# An antibody interface with a plant UBX domain-containing protein

The target is a UBX domain-containing protein from a flowering plant (Mesangiospermae), possibly a single domain of it. Its site spans several strands and adjoining loops, mixing charged and aromatic side chains.

Target sequence: MQKASVLIRFPTGERKERRFNSSTTITSLYDYVDSLDCLKAEKYSLVSNFPRVTYGPEKHSQTLEEAGLHPQASLFIEIEQ

Starting antibody Fv: VH: EVQLVESGGGLVQPGKSLKLSCEASGFTFSKTDMHWVRQAPGRGLESVAYINYQGSTIKYADAVKGRFTVSRDNAKNLLFLQMNILKSEDTAMYYCARDAQYGFYWGQGTMVTVSS VL: DIQMTQSPSSLPASLGDRVTINCQASQDLFGLLNWYQQKPGKAPKLLIYYTYSLADGVPSRFSGSGSGRDSSFTISSLESEDIGSYYCQQDVSSLWTFGPGTKLEIK

In silico complex, binder last:
């Protein structure tokens, strides 16, 4: 059973970590962030840096494993305009 | 060209105050979290303060809590460190540094010497 | 607070040697570990960011590796210009924490 530890960095500077099954999808990451209700309904993207990858809607069905977000990953929240 | 230019260092007596400035250019400062990091002569690197790009979240090292205040002016691309009640152990080179949003980058530092 | 250690604290080496510096953290870093070189009187210079990635303009003889709490920094063949102090730094928390440093010297 493969797990992914994902650290998400919020615009407030807060960092939150959660573990997911590597077989779950990018949608699960968005659902987690949305469940926290800390972005006040602003539109946002999850982004990795160095190299930069934006996990837009076209990537939402990828598993964390397929996206290379296992066994550890870090992502930023980028507020859209 | 990215630049971070610290200023405001100097020689001060214990118990006095000093305000450091860091002027940023060449990147979107208003979307970048910022840090103050210091290094005492002959010693290692030590975080002093963090401020997120919104200015809404600020963290301090225990050694400076209650004495130092970090702030930023996003319209003018300036980061500040107000240092009150200075002690000899605050003697250090003070660097401003930007966070990962635009890639890590450090200024050249400004020297603060606290001595009687 | 995330505590960082480095080993060794001092590293004498000969030109051409392969040198390795180790860094350990008190908790998982999620790959958010940087390496800096510092020359006397100069600001720290970023060499490696996020465990593996070379910063712009950094020679390929420098490399990094690691996972979880443990990270390593390697110079494949030491050159005279590589003398200086080396620091690891975590970017997991809002306040950065640095390793205590490794002083690299040519014997």
């Amino acid at each position: 059973m493969q797990k992914a530890s994902v650290l998400i960095r919020f615009p407030t500077g807060e960092r939150k970590e959660r573990r997911f099954n590597s077989s779950t999808t990018i949608t699960s990451l968005y659902d987690y962030v949305d469940s926290l209700d800390c972005l006040k309904a602003e539109k946002y993207s999850l982004v990795s840096n160095f190299p930069r990858v934006t996990y837009g809607p076209e990537k939402h069905s990828q598993t964390l494993e397929e996206a290379g977000l296992h066994p550890q990953a870090s992502l930023f929240i980028e507020i859209e305009q | 060209e990215v630049q971070l230019v610290e200023s405001g260092g100097g020689l001060v007596q214990p118990g006095k105050s000093l305000k450091l400035s860091c002027e940023a250019s060449g990147f979107t400062f208003s979307k970048t979290d910022m840090h103050w990091v210091r290094q005492a002569p002959g010693r290692g690197l030590e975080s002093v303060a963090y401020i997120n790009y919104q200015g809404s979240t600020i963290k301090y090292a225990d050694a400076v809590k209650g004495r130092f205040t970090v702030s930023r002016d996003n319209a003018k691309n300036l980061l500040f460190l107000q240092m009150n009640i200075l002690k000899s152990e605050d003697t250090a080179m003070y660097y401003c540094a930007r966070d990962a949003q635009y890639g890590f980058y450090w200024g050249q530092g400004t020297m603060v010497t606290v001595s009687s | 607070d995330i505590q960082m250690t480095q080993s060794p604290s001092s590293l004498p080496a000969s030109l051409g040697d392969r040198v390795t510096i180790n860094c350990q953290a008190s908790q998982d870093l999620f790959g958010l570990l940087n390496w800096y070189q510092q020359k006397p009187g100069k600001a720290p210079k970023l060499l490696i960011y996020y465990t593996y990635s070379l910063a712009d303009g950094v020679p390929s003889r420098f490399s990094g590796s690691g996972s979880g709490r443990d990270s390593s920094f390697t110079i494949s063949s030491l050159e005279s210009e590589d003398i200086g102090s080396y620091y690891c730094q975590q970017d997991v928390s809002s306040l950065w924490t640095f390793g205590p440093g490794t002083k690299l010297e040519i014997k």

Binder residues are marked HC (heavy chain) or LC (light chain), and unmarked residues belong to the target. Numbering is sequential along each chain, not by an antibody scheme. Every structure and outcome reflects a computed view of the interface, not a laboratory measurement.

Initially, HC D33, HC D99 and LC D91 form salt bridges with R9. CDR-H2 covers P11 and T12, CDR-L3 bonds to G13 and R15, and LC Y49 and LC Y50 lie against F50. Each step edits the template, the best design so far.

## CDR-L1 and the heavy-chain loops

Step 1 changes F to I at LC position 30, where phenylalanine rests on S5 and E17 and its backbone bonds to Q72. The edit is predicted to leave the binder holding the target more tightly, and it is kept. Isoleucine retains the packing without the bond, while HC N52 gains contact with G13. A compact, branched side chain may suit these strands better than a ring.

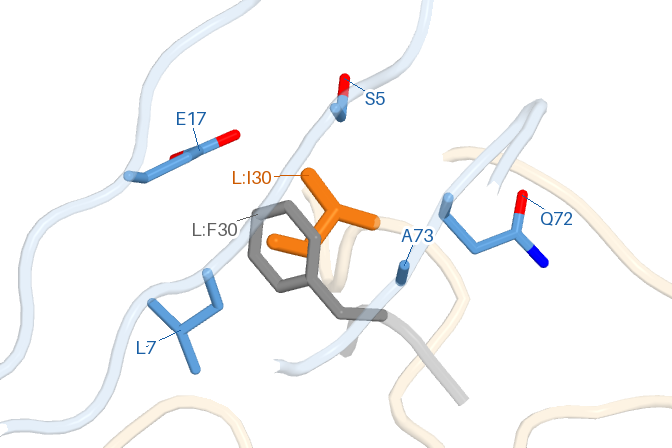
F to I at LC position 30 near S5, E17 and Q72, with the old side chain gray, the new one orange and target residues blue. Only one of the repeated predictions is pictured each time, with dashes for its possible hydrogen bonds; the text goes by what most predictions agree on, which may be fewer bonds.

Step 2 changes Y to F at HC position 50, which grazes G13, and Y to R at HC position 53, which lies on P11. The binder is expected to bind less tightly, so the template stands. HC F50 brushes R15, and HC R53 keeps P11 while bonding to the I77 backbone. Light-chain hydrogen bonds appear as the HC D33 bridge to R9 disappears, a mixed exchange that does not clearly explain the result.

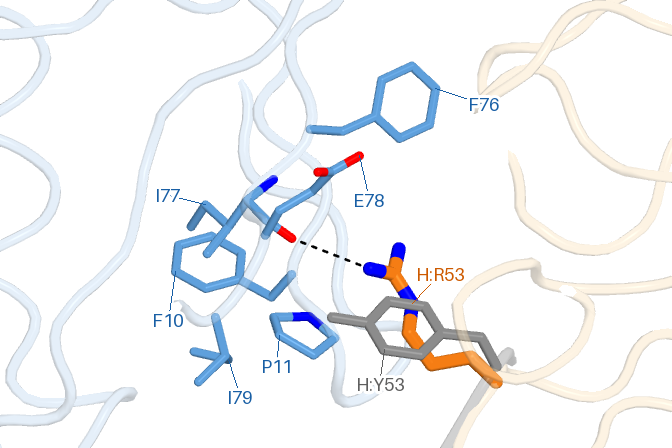
Y to R at HC position 53, near P11 and I77.

Step 3 changes Q to Y at HC position 101, which contacts F76, and L to M at LC position 32, which contacts L7 and S74. The pair seems to help predicted binding and is adopted. HC Y101 keeps F76 and hydrogen-bonds to R52, E78 and, through its backbone, N49. LC M32 additionally reaches Q72 and A73. Broader coverage by either residue may outweigh the loss of the HC D33 bridge to R9.

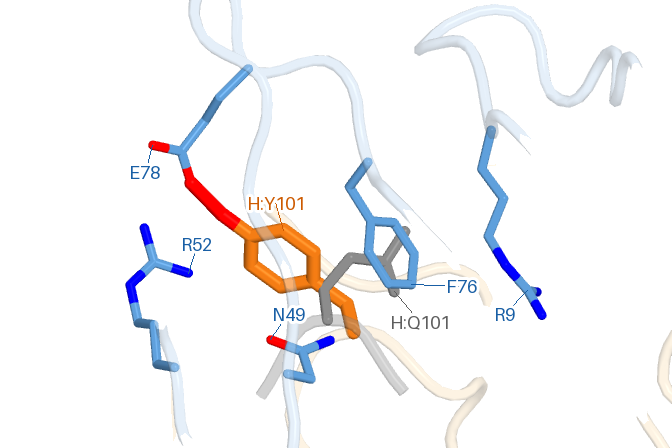
Q to Y at HC position 101, with R52, F76 and E78.

Step 4 changes N to R at HC position 52, Y to H at HC position 101 and Y to A at LC position 50. The old residues bond, respectively, to the P11 and T12 backbone, to N49, R52 and E78, and to R9. Computed binding comes out far weaker than for the template, and the edits are dropped. No reliable pose emerges, so contacts cannot identify the cause.

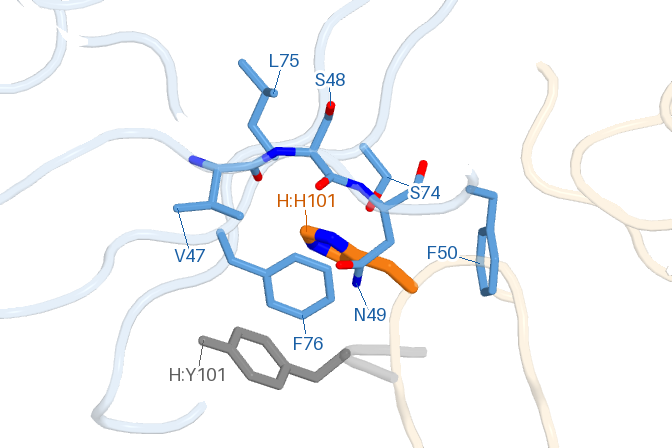
Y to H at HC position 101, laid onto the earlier pose near N49 and F76.

## Around R9, R15 and F50

Step 5 changes D to E at HC position 99, which bridges R9 and R15; A to Y at HC position 100, whose backbone bonds to N49; and Y to Q at LC position 50, which meets R9 and S74. The modelled grip is greatly loosened, and the template stands. HC E99 keeps both bridges and HC Y100 presses against R9, F50 and F76, but LC Q50 only skims Q72 and S74. Crowding in CDR-H3 or the missing light-chain tyrosine could be responsible.

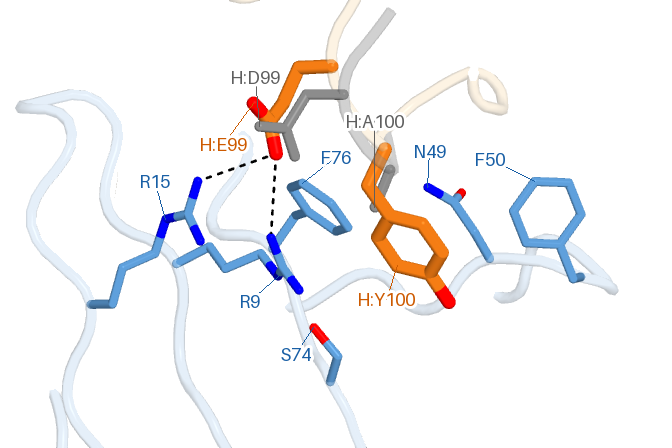
D to E at HC position 99 and A to Y at HC position 100, near R9, R15 and F76.

Step 6 changes F to Y at HC position 104, which grazes F50, along with S to L at LC position 93 and S to Q at LC position 94, which bond to R15 and G13 respectively. The set appears beneficial to predicted binding and is carried forward. Both bonds persist, and HC Y104 settles against F50. HC Y101 and HC Y102 gain contacts with R52, while LC Y50 switches its bond from R9 to N49. Better seating of CDR-H3 is plausible, though no edit is isolated.

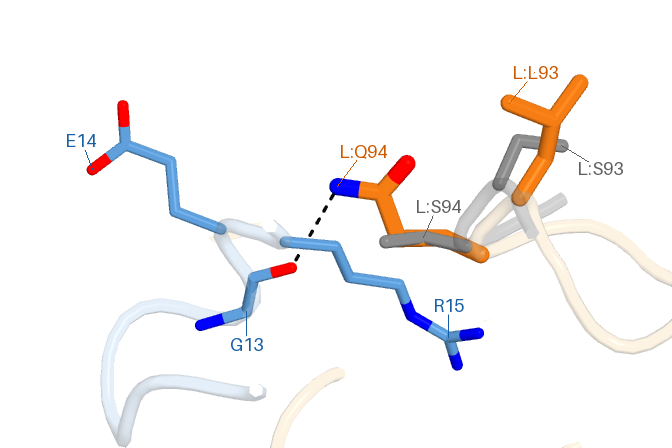
S to L at LC position 93 and S to Q at LC position 94, beside G13 and R15.

Step 7 changes A to E at LC position 55, which has no consistent target contact. The edit is predicted to leave binding about as tight, and it is not kept. Glutamate only brushes F50, and LC M32 loses Q72. The new charge probably finds no partner here.

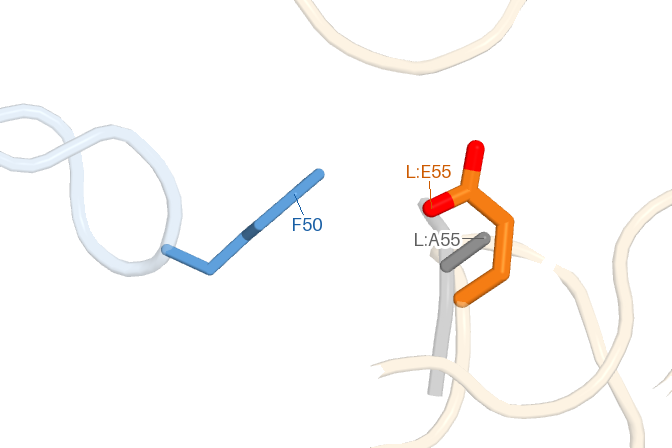
A to E at LC position 55, near F50.

Step 8 changes Y to H at HC position 104, which lies on F50; Y to F at LC position 50, which meets N49 and S74; and V to G at LC position 92, whose backbone bonds to R15. The binder is expected to bind far less tightly, and the set is discarded. Without a dependable pose, reduced packing, the missing hydroxyl and a more flexible CDR-L3 all remain possible causes.

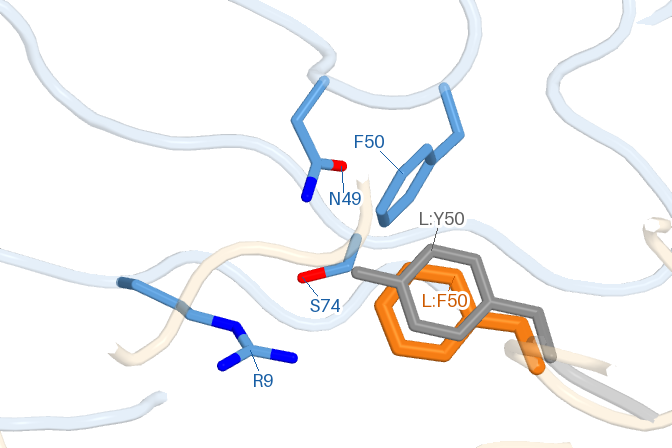
Y to F at LC position 50, laid onto the earlier pose near N49 and S74.

Step 9 changes Y to E at HC position 101, which engages R52, F76 and E78, and D to N at LC position 91, which bridges R9 and R15. Predicted binding comes out far weaker, and neither edit is kept. HC E101 still touches F76 but brings a negative charge close to E78. LC N91 hydrogen-bonds to R15 without either salt bridge. Both electrostatic changes probably cost something, although HC D33 regains R9.

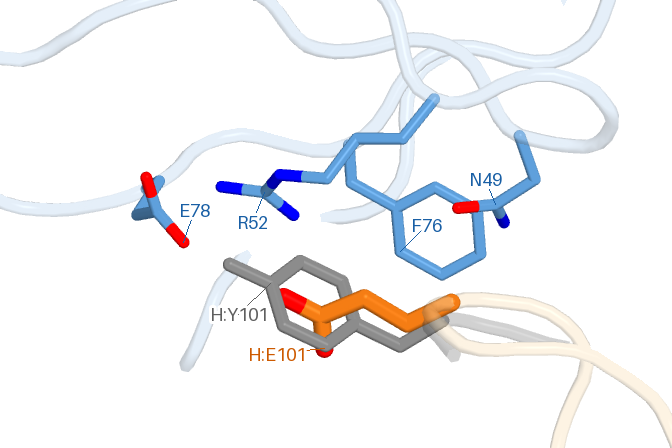
Y to E at HC position 101, with R52, F76 and E78.

## CDR-L2 and the neighbouring loops

Step 10 changes Y to L at HC position 50 and T to L at LC position 51, which graze G13 and Q72 respectively, plus Y to F at LC position 50, which meets N49 and S74. The computed grip is sharply loosened, so the template remains. HC L50 makes no lasting contact, and LC L51 still skims Q72. LC F50 lies against F50 and S74 without the N49 bond, suggesting, but not isolating, a role for the hydroxyl.

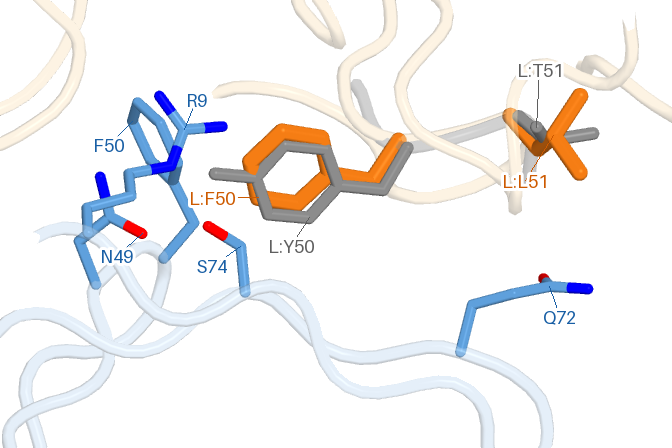
Y to F at LC position 50 and T to L at LC position 51, near N49, Q72 and S74.

Step 11 changes only Y to W at LC position 50, again replacing the partner of N49 and S74. The edit appears highly detrimental to modelled binding and is rejected. Tryptophan spreads over R9, N49, L75 and F76, but HC Y101 and HC Y102 lose contacts with R52, and LC D28 loses a salt bridge to R19. The larger ring seems to gain local contact by unseating other loops.

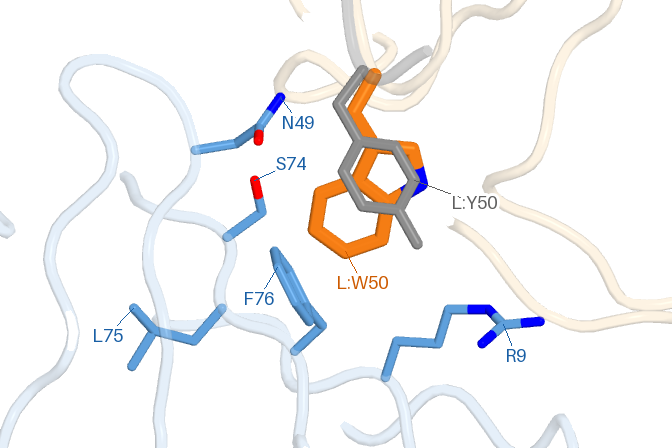
Y to W at LC position 50 near R9, N49 and F76, with the old binder laid onto the new pose.

Step 12 changes I to V at LC position 30, which covers S5, L7 and E17, and G to N at LC position 31, which grazes Q72. The edits are predicted to leave binding much weaker and are dropped. The binder adopts a different pose, with LC V30 against V47, N49 and F76 and LC N31 lacking steady contact. The original fit may need isoleucine's reach, glycine's small size, or both.

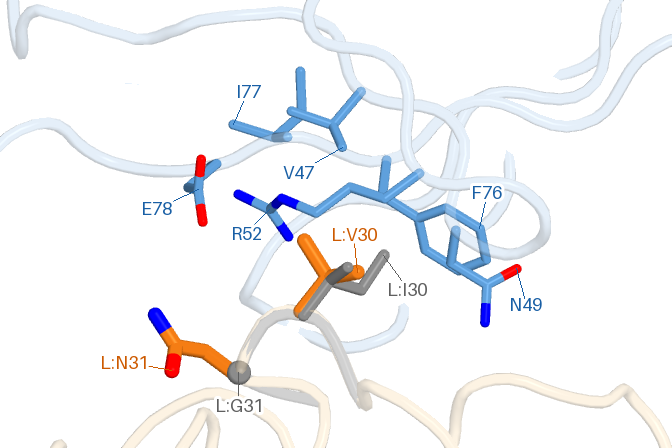
I to V at LC position 30 and G to N at LC position 31, with V47, N49 and F76 and the old binder laid onto the new pose.

Step 13 changes D to Y at HC position 99, which bridges R9 and R15, and Y to M at LC position 50, which meets N49 and S74. The binder is expected to bind far less tightly, and the template stands. The pose shifts, placing HC Y99 against R9 and P11 through G13, and LC M50 against N49 and F76. CDR-H3 loses backbone bonds to N49 and R52. The new packing probably cannot replace the lost polar contacts.

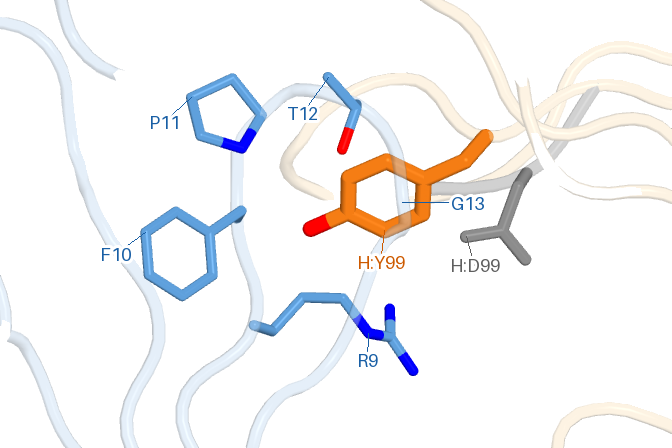
D to Y at HC position 99 near R9 and P11, with the old binder laid onto the new pose.

## The rim of the site and the light-chain framework

Step 14 changes G to H at LC position 31, which brushes Q72, and Q to W at LC position 94, which bonds to the G13 backbone. The pair seems to hurt predicted binding severely and is discarded. No trustworthy pose results, so poor accommodation of either bulky ring is only a conjecture.

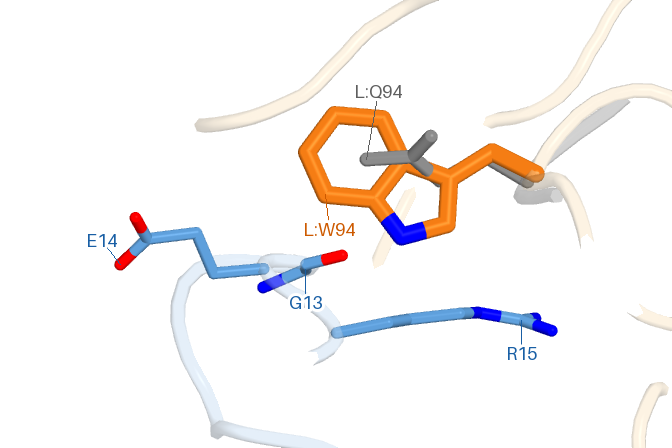
Q to W at LC position 94, laid onto the earlier pose beside G13, E14 and R15.

Step 15 changes I to E at LC position 30, which covers S5, L7 and E17, and Y to E at LC position 49, which rests on F50. Computed binding comes out far weaker, and the template is unchanged. The pose is uncertain, but carboxylates would plausibly suit L7 and F50 poorly, and LC E30 could repel E17.

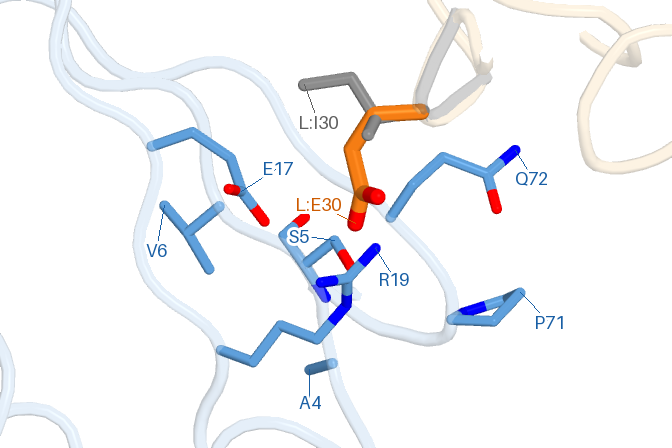
I to E at LC position 30, laid onto the earlier pose near S5 and E17.

Step 16 changes A to G at HC position 100, whose backbone bonds to N49, and Y to A at LC position 49, which rests on F50. The modelled grip is tightened, and both edits enter the template. Both contacts survive, LC L46 and LC S53 gain contacts with F50, and the HC Y101 backbone bonds to N49. Salt bridges from HC K31 to E78 and HC D99 to R9 are lost, as is the LC Y50 bond to N49. Removing bulk at either position may let the F50 loop nestle closer.

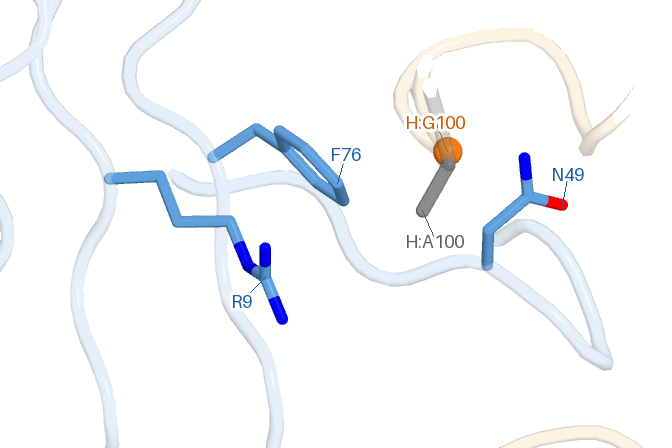
A to G at HC position 100, with R9, N49 and F76.

Step 17 changes Y to L at LC position 52, which lies against Q72. The edit appears inconsequential for predicted binding and is not retained. Leucine touches P71 instead, and LC S53 loses its packing with F50. One peripheral contact seems roughly to replace another.

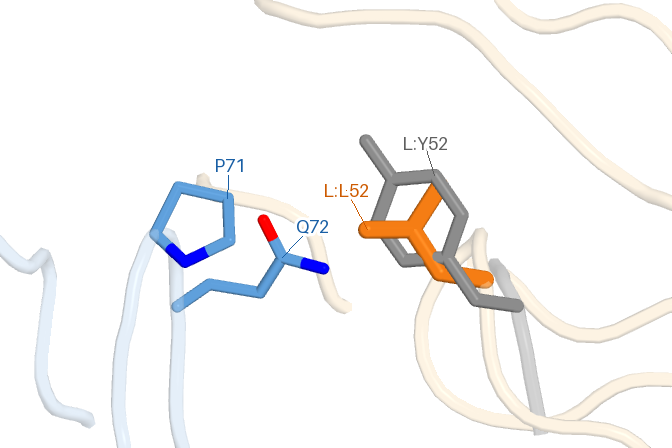
Y to L at LC position 52, beside P71 and Q72.

Step 18 changes Y to F at HC position 102, which rests on R52, and V to T at LC position 92, whose backbone bonds to R15. The edits are predicted to leave binding about as tight, so the template stays. LC T92 keeps the bond, whereas HC F102 only skims N49 and R52. HC D99 regains R9, perhaps offsetting CDR-L1's lost contacts with L7, R19 and Q72.

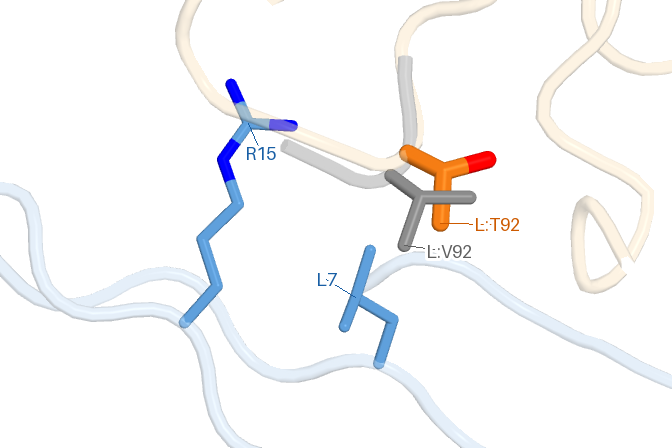
V to T at LC position 92, near L7 and R15.

## The interface as a whole

The best design comes from step 16 and is predicted to bind far more tightly than the start. It carries HC G100, HC Y101 and HC Y104, with LC I30, LC M32, LC A49, LC L93 and LC Q94.

Final design: VH: EVQLVESGGGLVQPGKSLKLSCEASGFTFSKTDMHWVRQAPGRGLESVAYINYQGSTIKYADAVKGRFTVSRDNAKNLLFLQMNILKSEDTAMYYCARDGYYGYYWGQGTMVTVSS VL: DIQMTQSPSSLPASLGDRVTINCQASQDLIGMLNWYQQKPGKAPKLLIAYTYSLADGVPSRFSGSGSGRDSSFTISSLESEDIGSYYCQQDVLQLWTFGPGTKLEIK

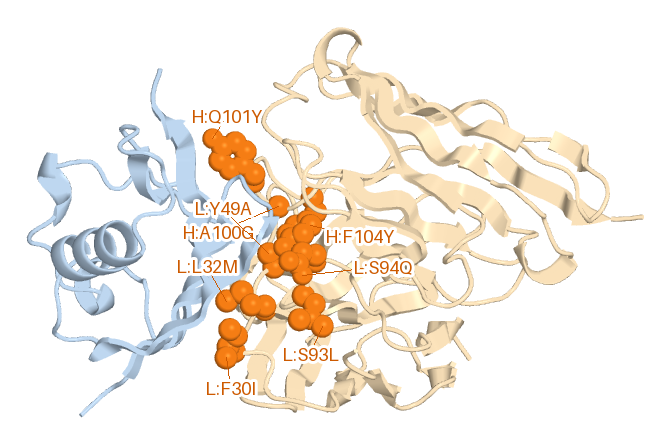
The final complex, with the target pale blue, the binder pale orange and side chains that differ from the start as orange spheres.

The predictions favor acidic residues facing the target's arginines: LC D91 at R9 and R15, HC D99 at R15 and LC D28 at R19. They favor tyrosine where packing and hydrogen bonding coincide, with HC Y101 against F76 and E78 and LC Y50 against F50 and S74. Every variant replacing LC Y50 fares much worse, although only tryptophan is tested alone. Medium-sized hydrophobic residues at LC positions 30 and 32 cover the surface around L7, while polar HC N52 and LC Q94 hold the backbone from P11 to G13.

Around N49 and F50, the favored combination is small residues at HC position 100 and LC position 49, with HC Y104 alongside. Mostly on the evidence of combined edits, the predictions argue against placing acids near E17 or E78, removing the charges facing R9 and R15, or enlarging HC position 100 or LC position 31.